# Tuning a minibinder against a zinc-finger domain protein

The target is a transcription factor zinc-finger domain-containing protein from Chitinibacteraceae.

Target sequence: MYCLSCNTETRRESLEPGLMAEQCPTCQGTWLALEDYRRWLTQVPQQVAGDEAANTELVEETSPRALRCPDCEQLLRKYRVAGHLKFRLDQCGACRKVWLDGEEWPALRAQGLTHSLLHILSDRGQREVRETESRERLDATWRARLGDADYAEAQRVRAWLAGHPQRALLLAYLQATDSVLG

Starting binder: GDFLSEELRYILKSMFDLVKDFLESGGKIDPKKLKEFYRQYADLMDAVEDYDPDLYDYIYYDIMNDYDLSDPKEFYRFLKIGYDYLYDLLFNQ

The predicted pose of the binder on its target:
Amino acid sequence: MYCLSCNTETRRESLEPGLMAEQCPTCQGTWLALEDYRRWLTQVPQQVAGDEAANTELVEETSPRALRCPDCEQLLRKYRVAGHLKFRLDQCGACRKVWLDGEEWPALRAQGLTHSLLHILSDRGQREVRETESRERLDATWRARLGDADYAEAQRVRAWLAGHPQRALLLAYLQATDSVLG
Amino acid sequence: GDFLSEELRYILKSMFDLVKDFLESGGKIDPKKLKEFYRQYADLMDAVEDYDPDLYDYIYYDIMNDYDLSDPKEFYRFLKIGYDYLYDLLFNQ
């Protein structure tokens, strides 16, 4: 396999105990065969335990380019990773291999997501990412329109109402006084 | 709006022409033509990303990812959906 970032030949390396992959010696970009990954999952499915990494720094995708598989030359499918990891995974559907940029596997490990790859690559996983991104975009729009102080206050009020036994009544009361406010 | 920059409009027109020409050839599974299509399409997608990353994301994640491009029938459907979308962007604004 060839590294999509450096265009150099990759070498077989251990990505995890019992998981081999093709890795670029220069940038650590990685080709991971899904067959090998599935086999690895059967070996350690219930023993993933550990502290979450304290470092939650965001990882930006360094190469958002439309990439082609070096073996079959088809366009790679891109998959978004939800949450604090704002990067994209690339998959060759014909070769059933995933490309990860050099910092992406370590970032998945730091977030405890190394066993979640099949979910990330699934229709359900991608739908969840899209729903999360839609909520974040809507929230950003409200924050921009209200300003930071009013947005923060609105968030506190929303949290107060979320479990309130009279939520519907309180909302009705707040809306009923618009003639004085308008 | 209808404000595509002149550069982005040229890129999208080139992409539209590429898709249109491939569809008019009957979407043949000629390996050389298919390889060249992917090369040109990838280059044009990269150009779209440079000018409008949101449009790039829509084409890639909301259109292209719905199709298994290794299946000829799904590839043809992707091309037809892409043709219609690009036509609307270029000519119905």
């Amino acid at each position: 396999m060839y590294c999509l970032s450096c265009n150099t030949e990759t070498r077989r390396e251990s990505l995890e105990p019992g998981l081999m992959a093709e890795q670029c010696p220069t940038c650590q970009g990685t080709w991971l065969a899904l067959e090998d990954y599935r086999r690895w999952l059967t070996q350690v499915p219930q023993q993933v335990a550990g502290d979450e990494a304290a470092n939650t720094e965001l990882v930006e995708e360094t190469s958002p380019r439309a990439l082609r598989c070096p073996d079959c030359e088809q366009l790679l499918r891109k998959y978004r990773v939800a949450g604090h990891l704002k990067f994209r995974l690339d998959q060759c559907g014909a070769c059933r291999k995933v490309w990860l940029d050099g910092e992406e596997w370590p970032a998945l490990r730091a977030q405890g997501l190394t066993h979640s790859l099949l979910h990330i690559l699934s229709d359900r996983g991608q739908r969840e990412v899209r729903e999360t991104e839609s909520r974040e975009r809507l929230d950003a729009t409200w924050r921009a329109r209200l300003g930071d102080a009013d947005y923060a206050e609105a968030q506190r009020v929303r949290a107060w109402l979320a479990g309130h036994p009279q939520r519907a009544l309180l909302l009705a009361y707040l809306q009923a006084t618009d003639s004085v406010l308008g | 709006g209808d404000f595509l920059s002149e550069e982005l409009r040229y890129i999208l027109k080139s992409m539209f022409d590429l898709v249109k020409d491939f569809l008019e050839s009957g979407g043949k599974i000629d390996p050389k033509k298919l390889k060249e299509f992917y090369r040109q399409y990838a280059d044009l997608m990269d150009a779209v990303e440079d000018y409008d990353p949101d449009l790039y994301d829509y084409i890639y994640y909301d259109i292209m990812n719905d199709y298994d491009l290794s299946d000829p029938k799904e590839f043809y459907r992707f091309l037809k959906i892409g043709y219609d979308y690009l036509y609307d962007l270029l000519f119905n604004q």

Nothing here is measured; every structure and every effect on binding is a model's prediction.

## 1. D46→Q

Does D46→Q, in binder helix 2, leave the target bound more firmly than the starting sequence does?

Prediction: No, less firmly. D46 lies against target R65 and hydrogen-bonds to it and to the A66 backbone. The model cannot place the mutant reliably, perhaps because glutamine is too long for that arrangement.

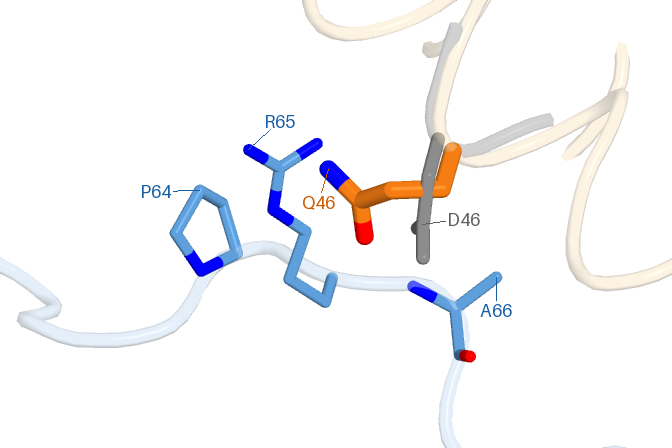
D46→Q overlaid on the earlier pose, with the old side chain gray, the new one orange, and target P64, R65 and A66 blue. Each close-up shows one of several predicted models, with close polar atoms joined by dashes; the text counts only contacts that most of the models share.

## 2. A42→R

Is A42→R, also in helix 2, likely to make the binder stickier?

Prediction: No, likely less sticky. A42 rests against target R68, and the mutant has no convincing docked position. A long, positive side chain may crowd and repel that arginine.

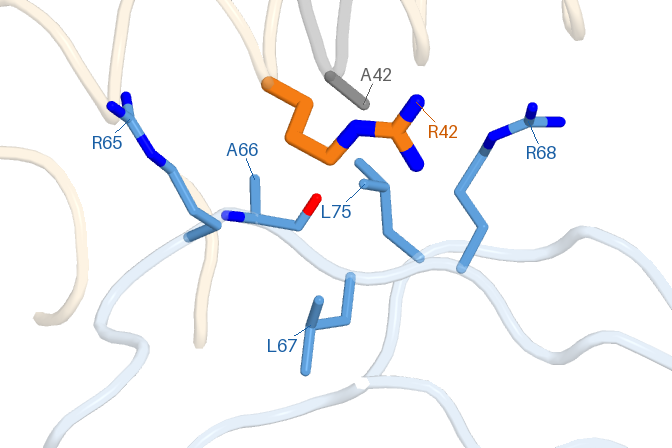
A42→R overlaid on the earlier pose, near target R65, R68 and L75.

## 3. N65→Q

Should N65→Q, in the loop after helix 3, strengthen or weaken binding?

Prediction: It should weaken it. Binder N65 hydrogen-bonds to target R77 through its own backbone, and also to the K78 backbone. The mutant's placement is uncertain, but an extra methylene could spoil that spacing.

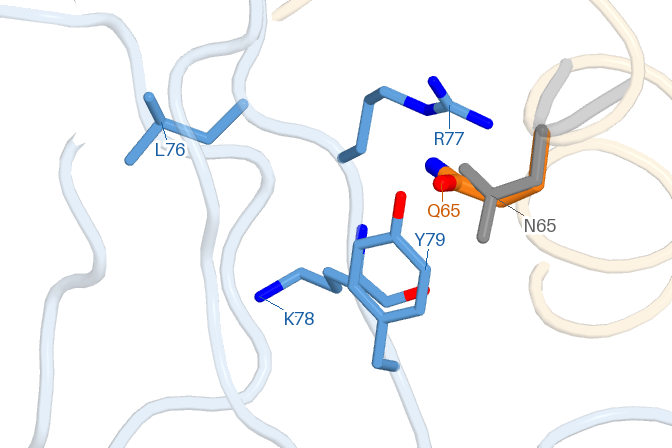
N65→Q overlaid on the earlier pose, near target R77 and K78.

## 4. D46→H

Would D46→H hold the target more firmly than the parent sequence, still the starting design?

Prediction: No, less firmly. No dependable complex emerges. Histidine's ring may be too bulky to reproduce aspartate's hydrogen bonds with target R65 and A66.

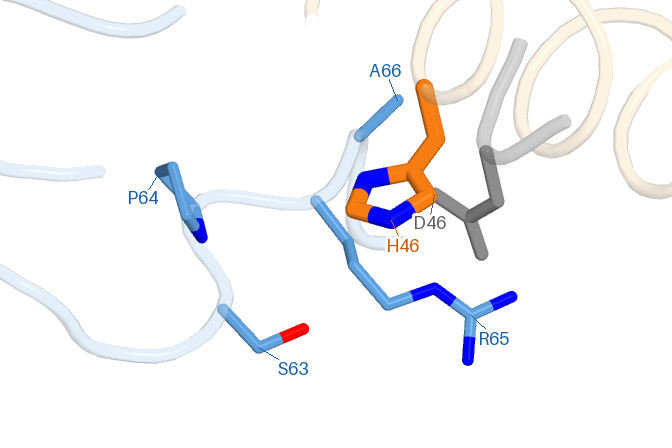
D46→H with target S63, P64, R65 and A66.

## 5. M45→P + Y60→L

Is M45→P + Y60→L likely to give a stickier binder?

Prediction: No, likely a less sticky one. M45 only grazes target A66, whereas Y60, in helix 3, presses against target A66, R77 and K78 and hydrogen-bonds to the L76 backbone. Proline may disrupt helix 2, and leucine lacks tyrosine's ring and hydroxyl. Either could explain why the docking becomes uncertain.

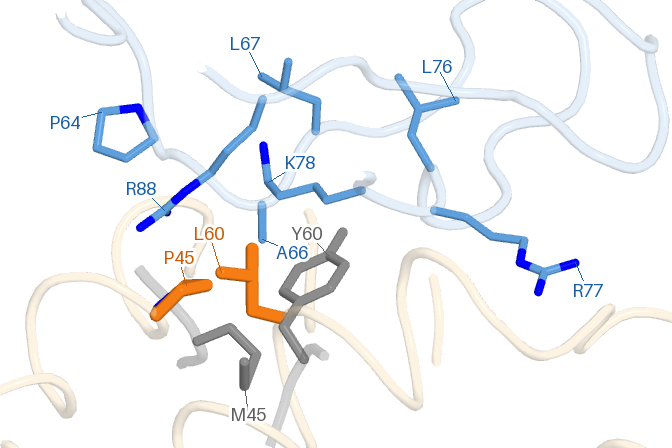
M45→P + Y60→L overlaid on the earlier pose, near target A66, L76, R77 and K78.

## 6. D46→N

Is D46→N expected to strengthen or weaken binding?

Prediction: Strengthen it greatly, and this mutant becomes the parent sequence. N46 keeps the hydrogen bond to the target's A66 backbone and nestles against both R65 and A66, though the backbone bond to R65 goes. Binder Y56 also settles against target P64.

Unlike glutamine and histidine, asparagine preserves aspartate's size. A plausible reading is that this site needs a short side chain, and that a neutral amide is easier than a charge to bury against backbone.

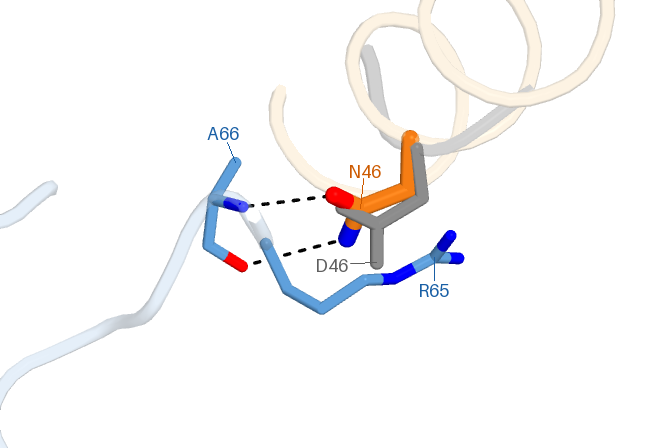
D46→N with target R65 and A66.

## 7. M64→N

Does the loop replacement M64→N give a firmer hold than the new parent sequence?

Prediction: No, about as firm, so M64 stays. Methionine only brushes target L75 here, and asparagine finds no lasting partner. Binder N65 loses its bond to target K78, while gains elsewhere, including a salt bridge from binder D62 to target R80, may compensate.

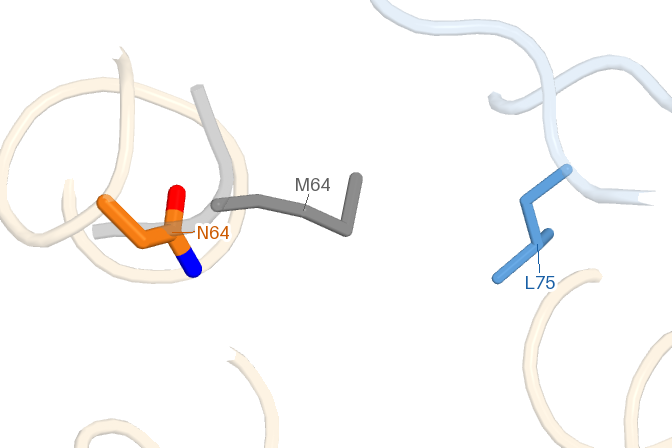
M64→N with target L75.

## 8. Y38→H

Is Y38→H, in helix 2, likely to make the binder stickier?

Prediction: Yes, likely stickier, and it is carried forward. Histidine keeps tyrosine's packing against target Q74 and L75 and adds a hydrogen bond to the L75 backbone, which probably explains the gain. Meanwhile, binder Y61 leaves target R88 and hydrogen-bonds to Q126.

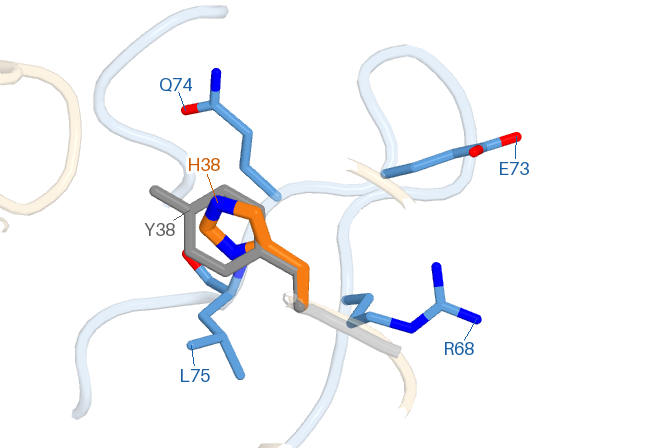
Y38→H with target R68, E73, Q74 and L75.

## 9. N46→Y

Should N46→Y strengthen or weaken binding?

Prediction: It should weaken it greatly. Asparagine fits closely against target R65 and A66, but with tyrosine no reliable pose is found. As with glutamine and histidine, excess size is the likely trouble.

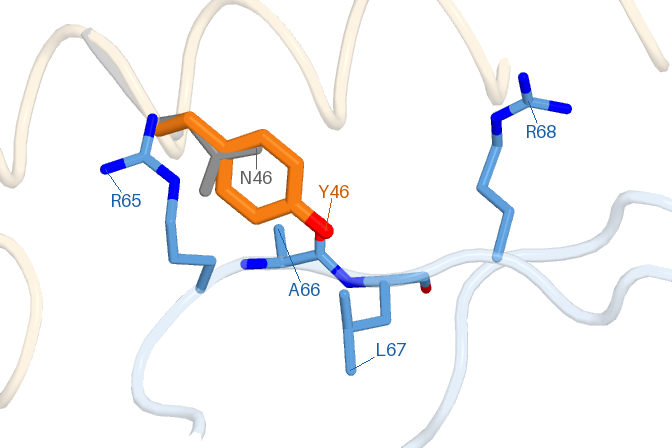
N46→Y overlaid on the earlier pose, near target R65, A66 and R68.

## 10. D62→N

Would D62→N, in helix 3, leave the target more firmly bound?

Prediction: No, about as firmly, and D62 remains. Either residue merely skims target R130, so the charge seems to matter little in this parent sequence. Binder Y61 switches its hydrogen bond from target Q126 back to R88.

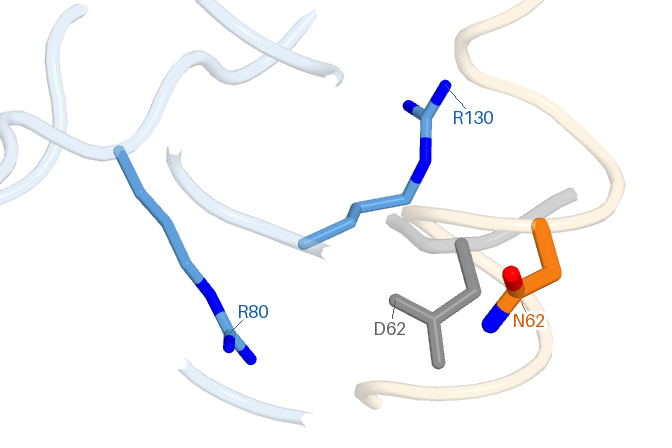
D62→N with target R80 and R130.

## 11. Y61→W

Is the binder likely to be stickier with Y61→W, in helix 3?

Prediction: No, likely unchanged, so Y61 stays. Both rings lie against target K78, Y79 and R80. Tryptophan gives up the hydrogen bond to target Q126 and reaches R88, apparently an even trade.

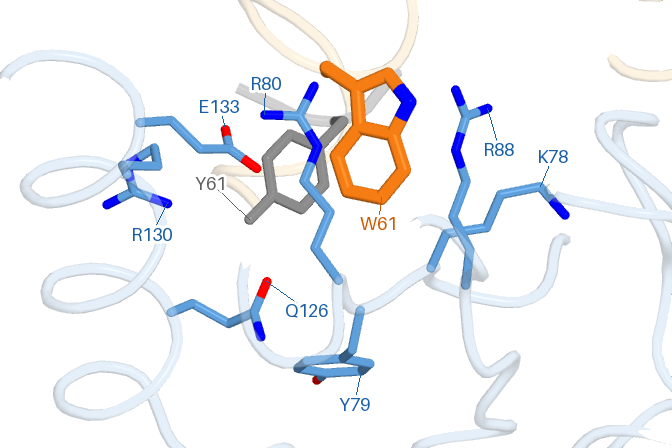
Y61→W with target K78, Y79, R80, R88 and Q126.

## 12. S70→Q

Is the loop replacement S70→Q expected to strengthen or weaken binding?

Prediction: Weaken it. Both serine and glutamine sit against target G93 and A94, so the contacts do not explain the loss.

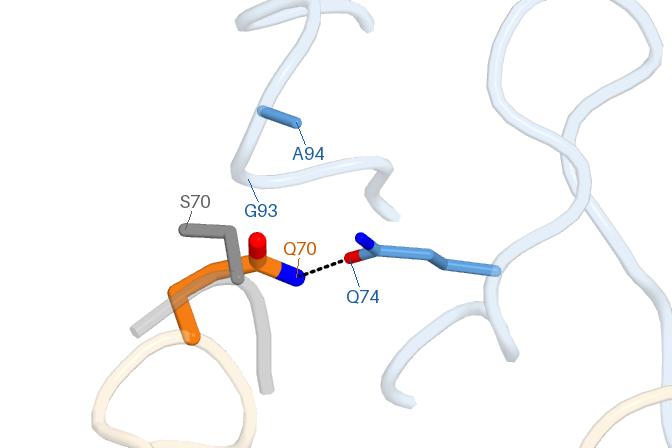
S70→Q with target Q74, G93 and A94.

## 13. Y56→F + Y67→E

Does Y56→F + Y67→E hold the target more firmly than the parent sequence?

Prediction: Yes, more firmly, and both replacements are kept. In helix 3, F56 gives up tyrosine's hydrogen bonds to the target backbone at P64 and A66, but extends its packing from P64 to R65, A66 and K78. In the loop, E67 retains the backbone hydrogen bond to target R77, and its negative charge may suit this arginine-rich surface.

Salt bridges also form from binder K35 to target E73 and from binder D62 to target R80, although binder D66 approaches the similarly charged target D123. Neither replacement is tested alone, so neither can take the credit.

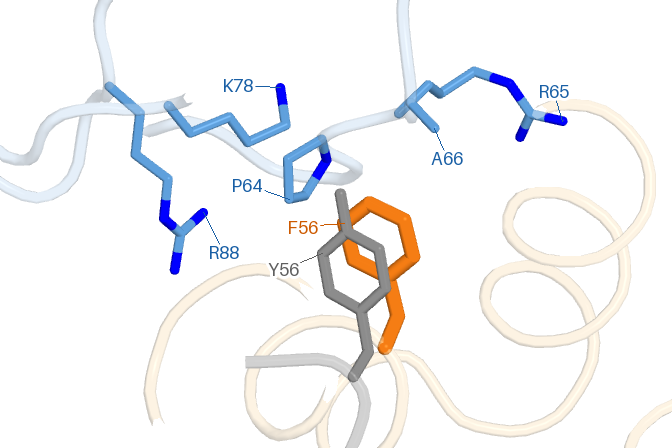
Y56→F with target P64, R65, A66 and K78.

## 14. P53→E + Y58→D

Is P53→E + Y58→D, in helix 3, likely to make the binder stickier?

Prediction: No, likely far less sticky. Neither original residue has a steady target partner, and E53 only grazes target T62, P64 and R88. The damage may be indirect: binder D62 loses its bridge to target R80, binder Y60 leaves target L75, and binder M64 moves from target R77 to L75.

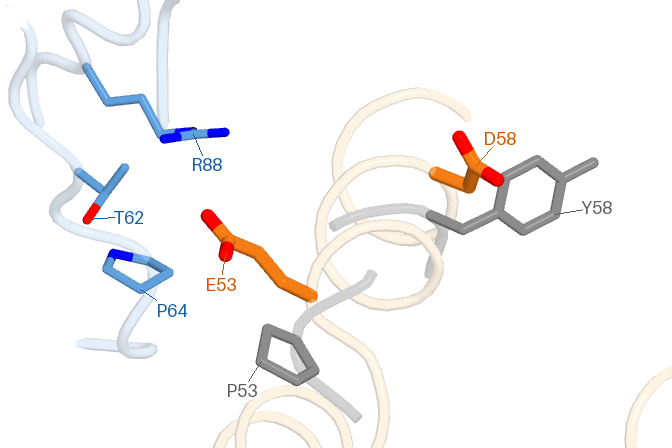
P53→E + Y58→D with target T62, P64 and R88.

## 15. P53→E + M64→N

Should P53→E + M64→N strengthen or weaken binding?

Prediction: It should weaken it. E53 gains packing against target P64, but N64 loses methionine's contact with target R77, and binder K35 loses its salt bridge to target E73. M64 may matter more now that it rests on R77, though the effects of the two replacements cannot be separated.

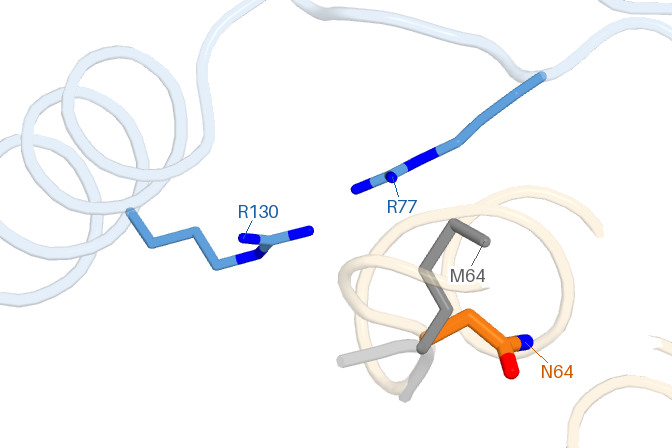
M64→N with target R77 and R130.

## 16. S70→G

Would S70→G give a firmer hold on the target?

Prediction: No, about as firm, and S70 stays. Glycine has only glancing contact with target Q74, G93 and A94, and binder K35 loses its bridge to target E73. Serine's packing appears dispensable in this setting.

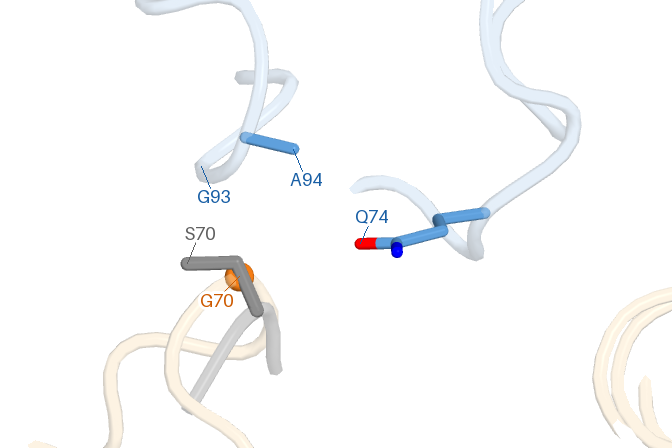
S70→G with target Q74, G93 and A94.

## 17. S70→N

Is S70→N likely to give a stickier binder?

Prediction: No, likely a less sticky one. Asparagine gains a hydrogen bond to target Q74 and stays against A94, but leaves G93. Together with glutamine and glycine, this suggests that staying small matters more here than an added bond.

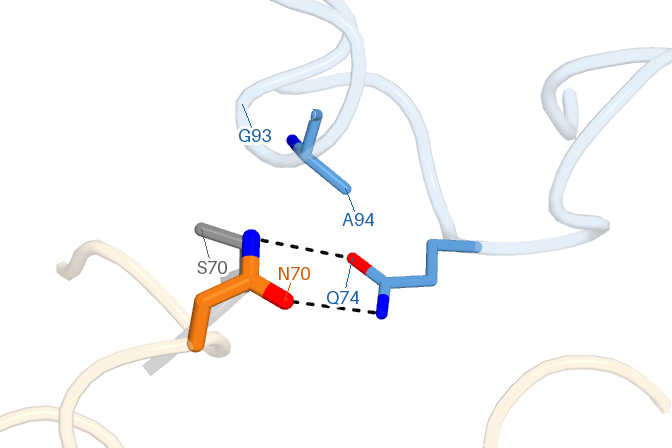
S70→N with target Q74, G93 and A94.

## 18. M64→N + S70→G

Is M64→N + S70→G expected to strengthen or weaken binding?

Prediction: Weaken it greatly. The binder shifts, with position 64 losing target R77 and position 70 losing target G93 and A94. Binder K35, F56 and Y61 also lose interactions. Each replacement is tolerated alone, although M64→N is tested singly only in an earlier parent sequence. Losing both supports may loosen the loop.

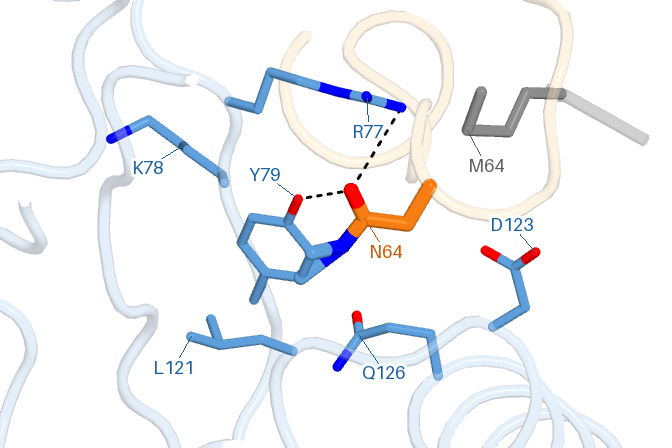
M64→N, with the old binder overlaid on the new pose, near target R77, K78, D123 and Q126.

## What this target wants from a binder

The best design is mutant 13, carrying Y38→H + D46→N + Y56→F + Y67→E. It is predicted to bind far better than the start, with a confidently modelled interface.

Final binder: GDFLSEELRYILKSMFDLVKDFLESGGKIDPKKLKEFHRQYADLMNAVEDYDPDLFDYIYYDIMNDEDLSDPKEFYRFLKIGYDYLYDLLFNQ

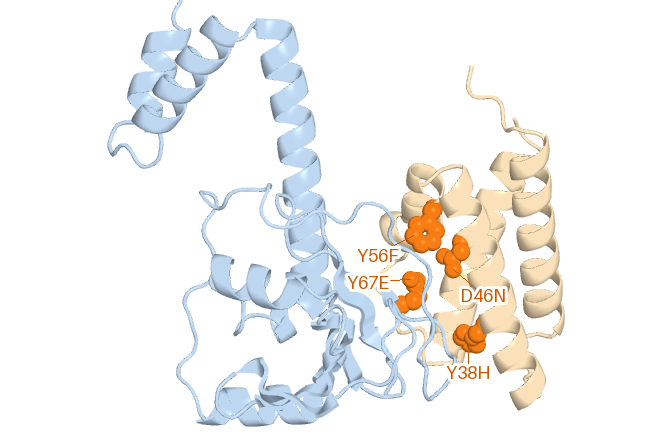
The final complex, with the target pale blue, the binder pale orange, and side chains that differ from the start as orange spheres.

In helix 2, the predictions favor compact side chains that hydrogen-bond to the target's backbone: asparagine at 46 for target A66, and histidine at 38 for target L75. In helix 3, they favor aromatic rings at 56, 60 and 61, covering the target around A66 and K78. Tyrosine and tryptophan serve about equally at 61, while F56 is supported only together with E67.

Around this core, binder E49, D50, D57, D62 and D66 form modelled salt bridges with target arginines, and binder K35 pairs with target E73. In the loop, the predictions favor keeping M64 against target R77 and a small residue at 70.

They disfavor larger side chains at 46 or 70, arginine at 42, glutamine at 65, and the pairs M45→P + Y60→L and M64→N + S70→G. Nor does adding acid guarantee a gain against this positive surface, since both mutants containing P53→E are predicted to bind less well.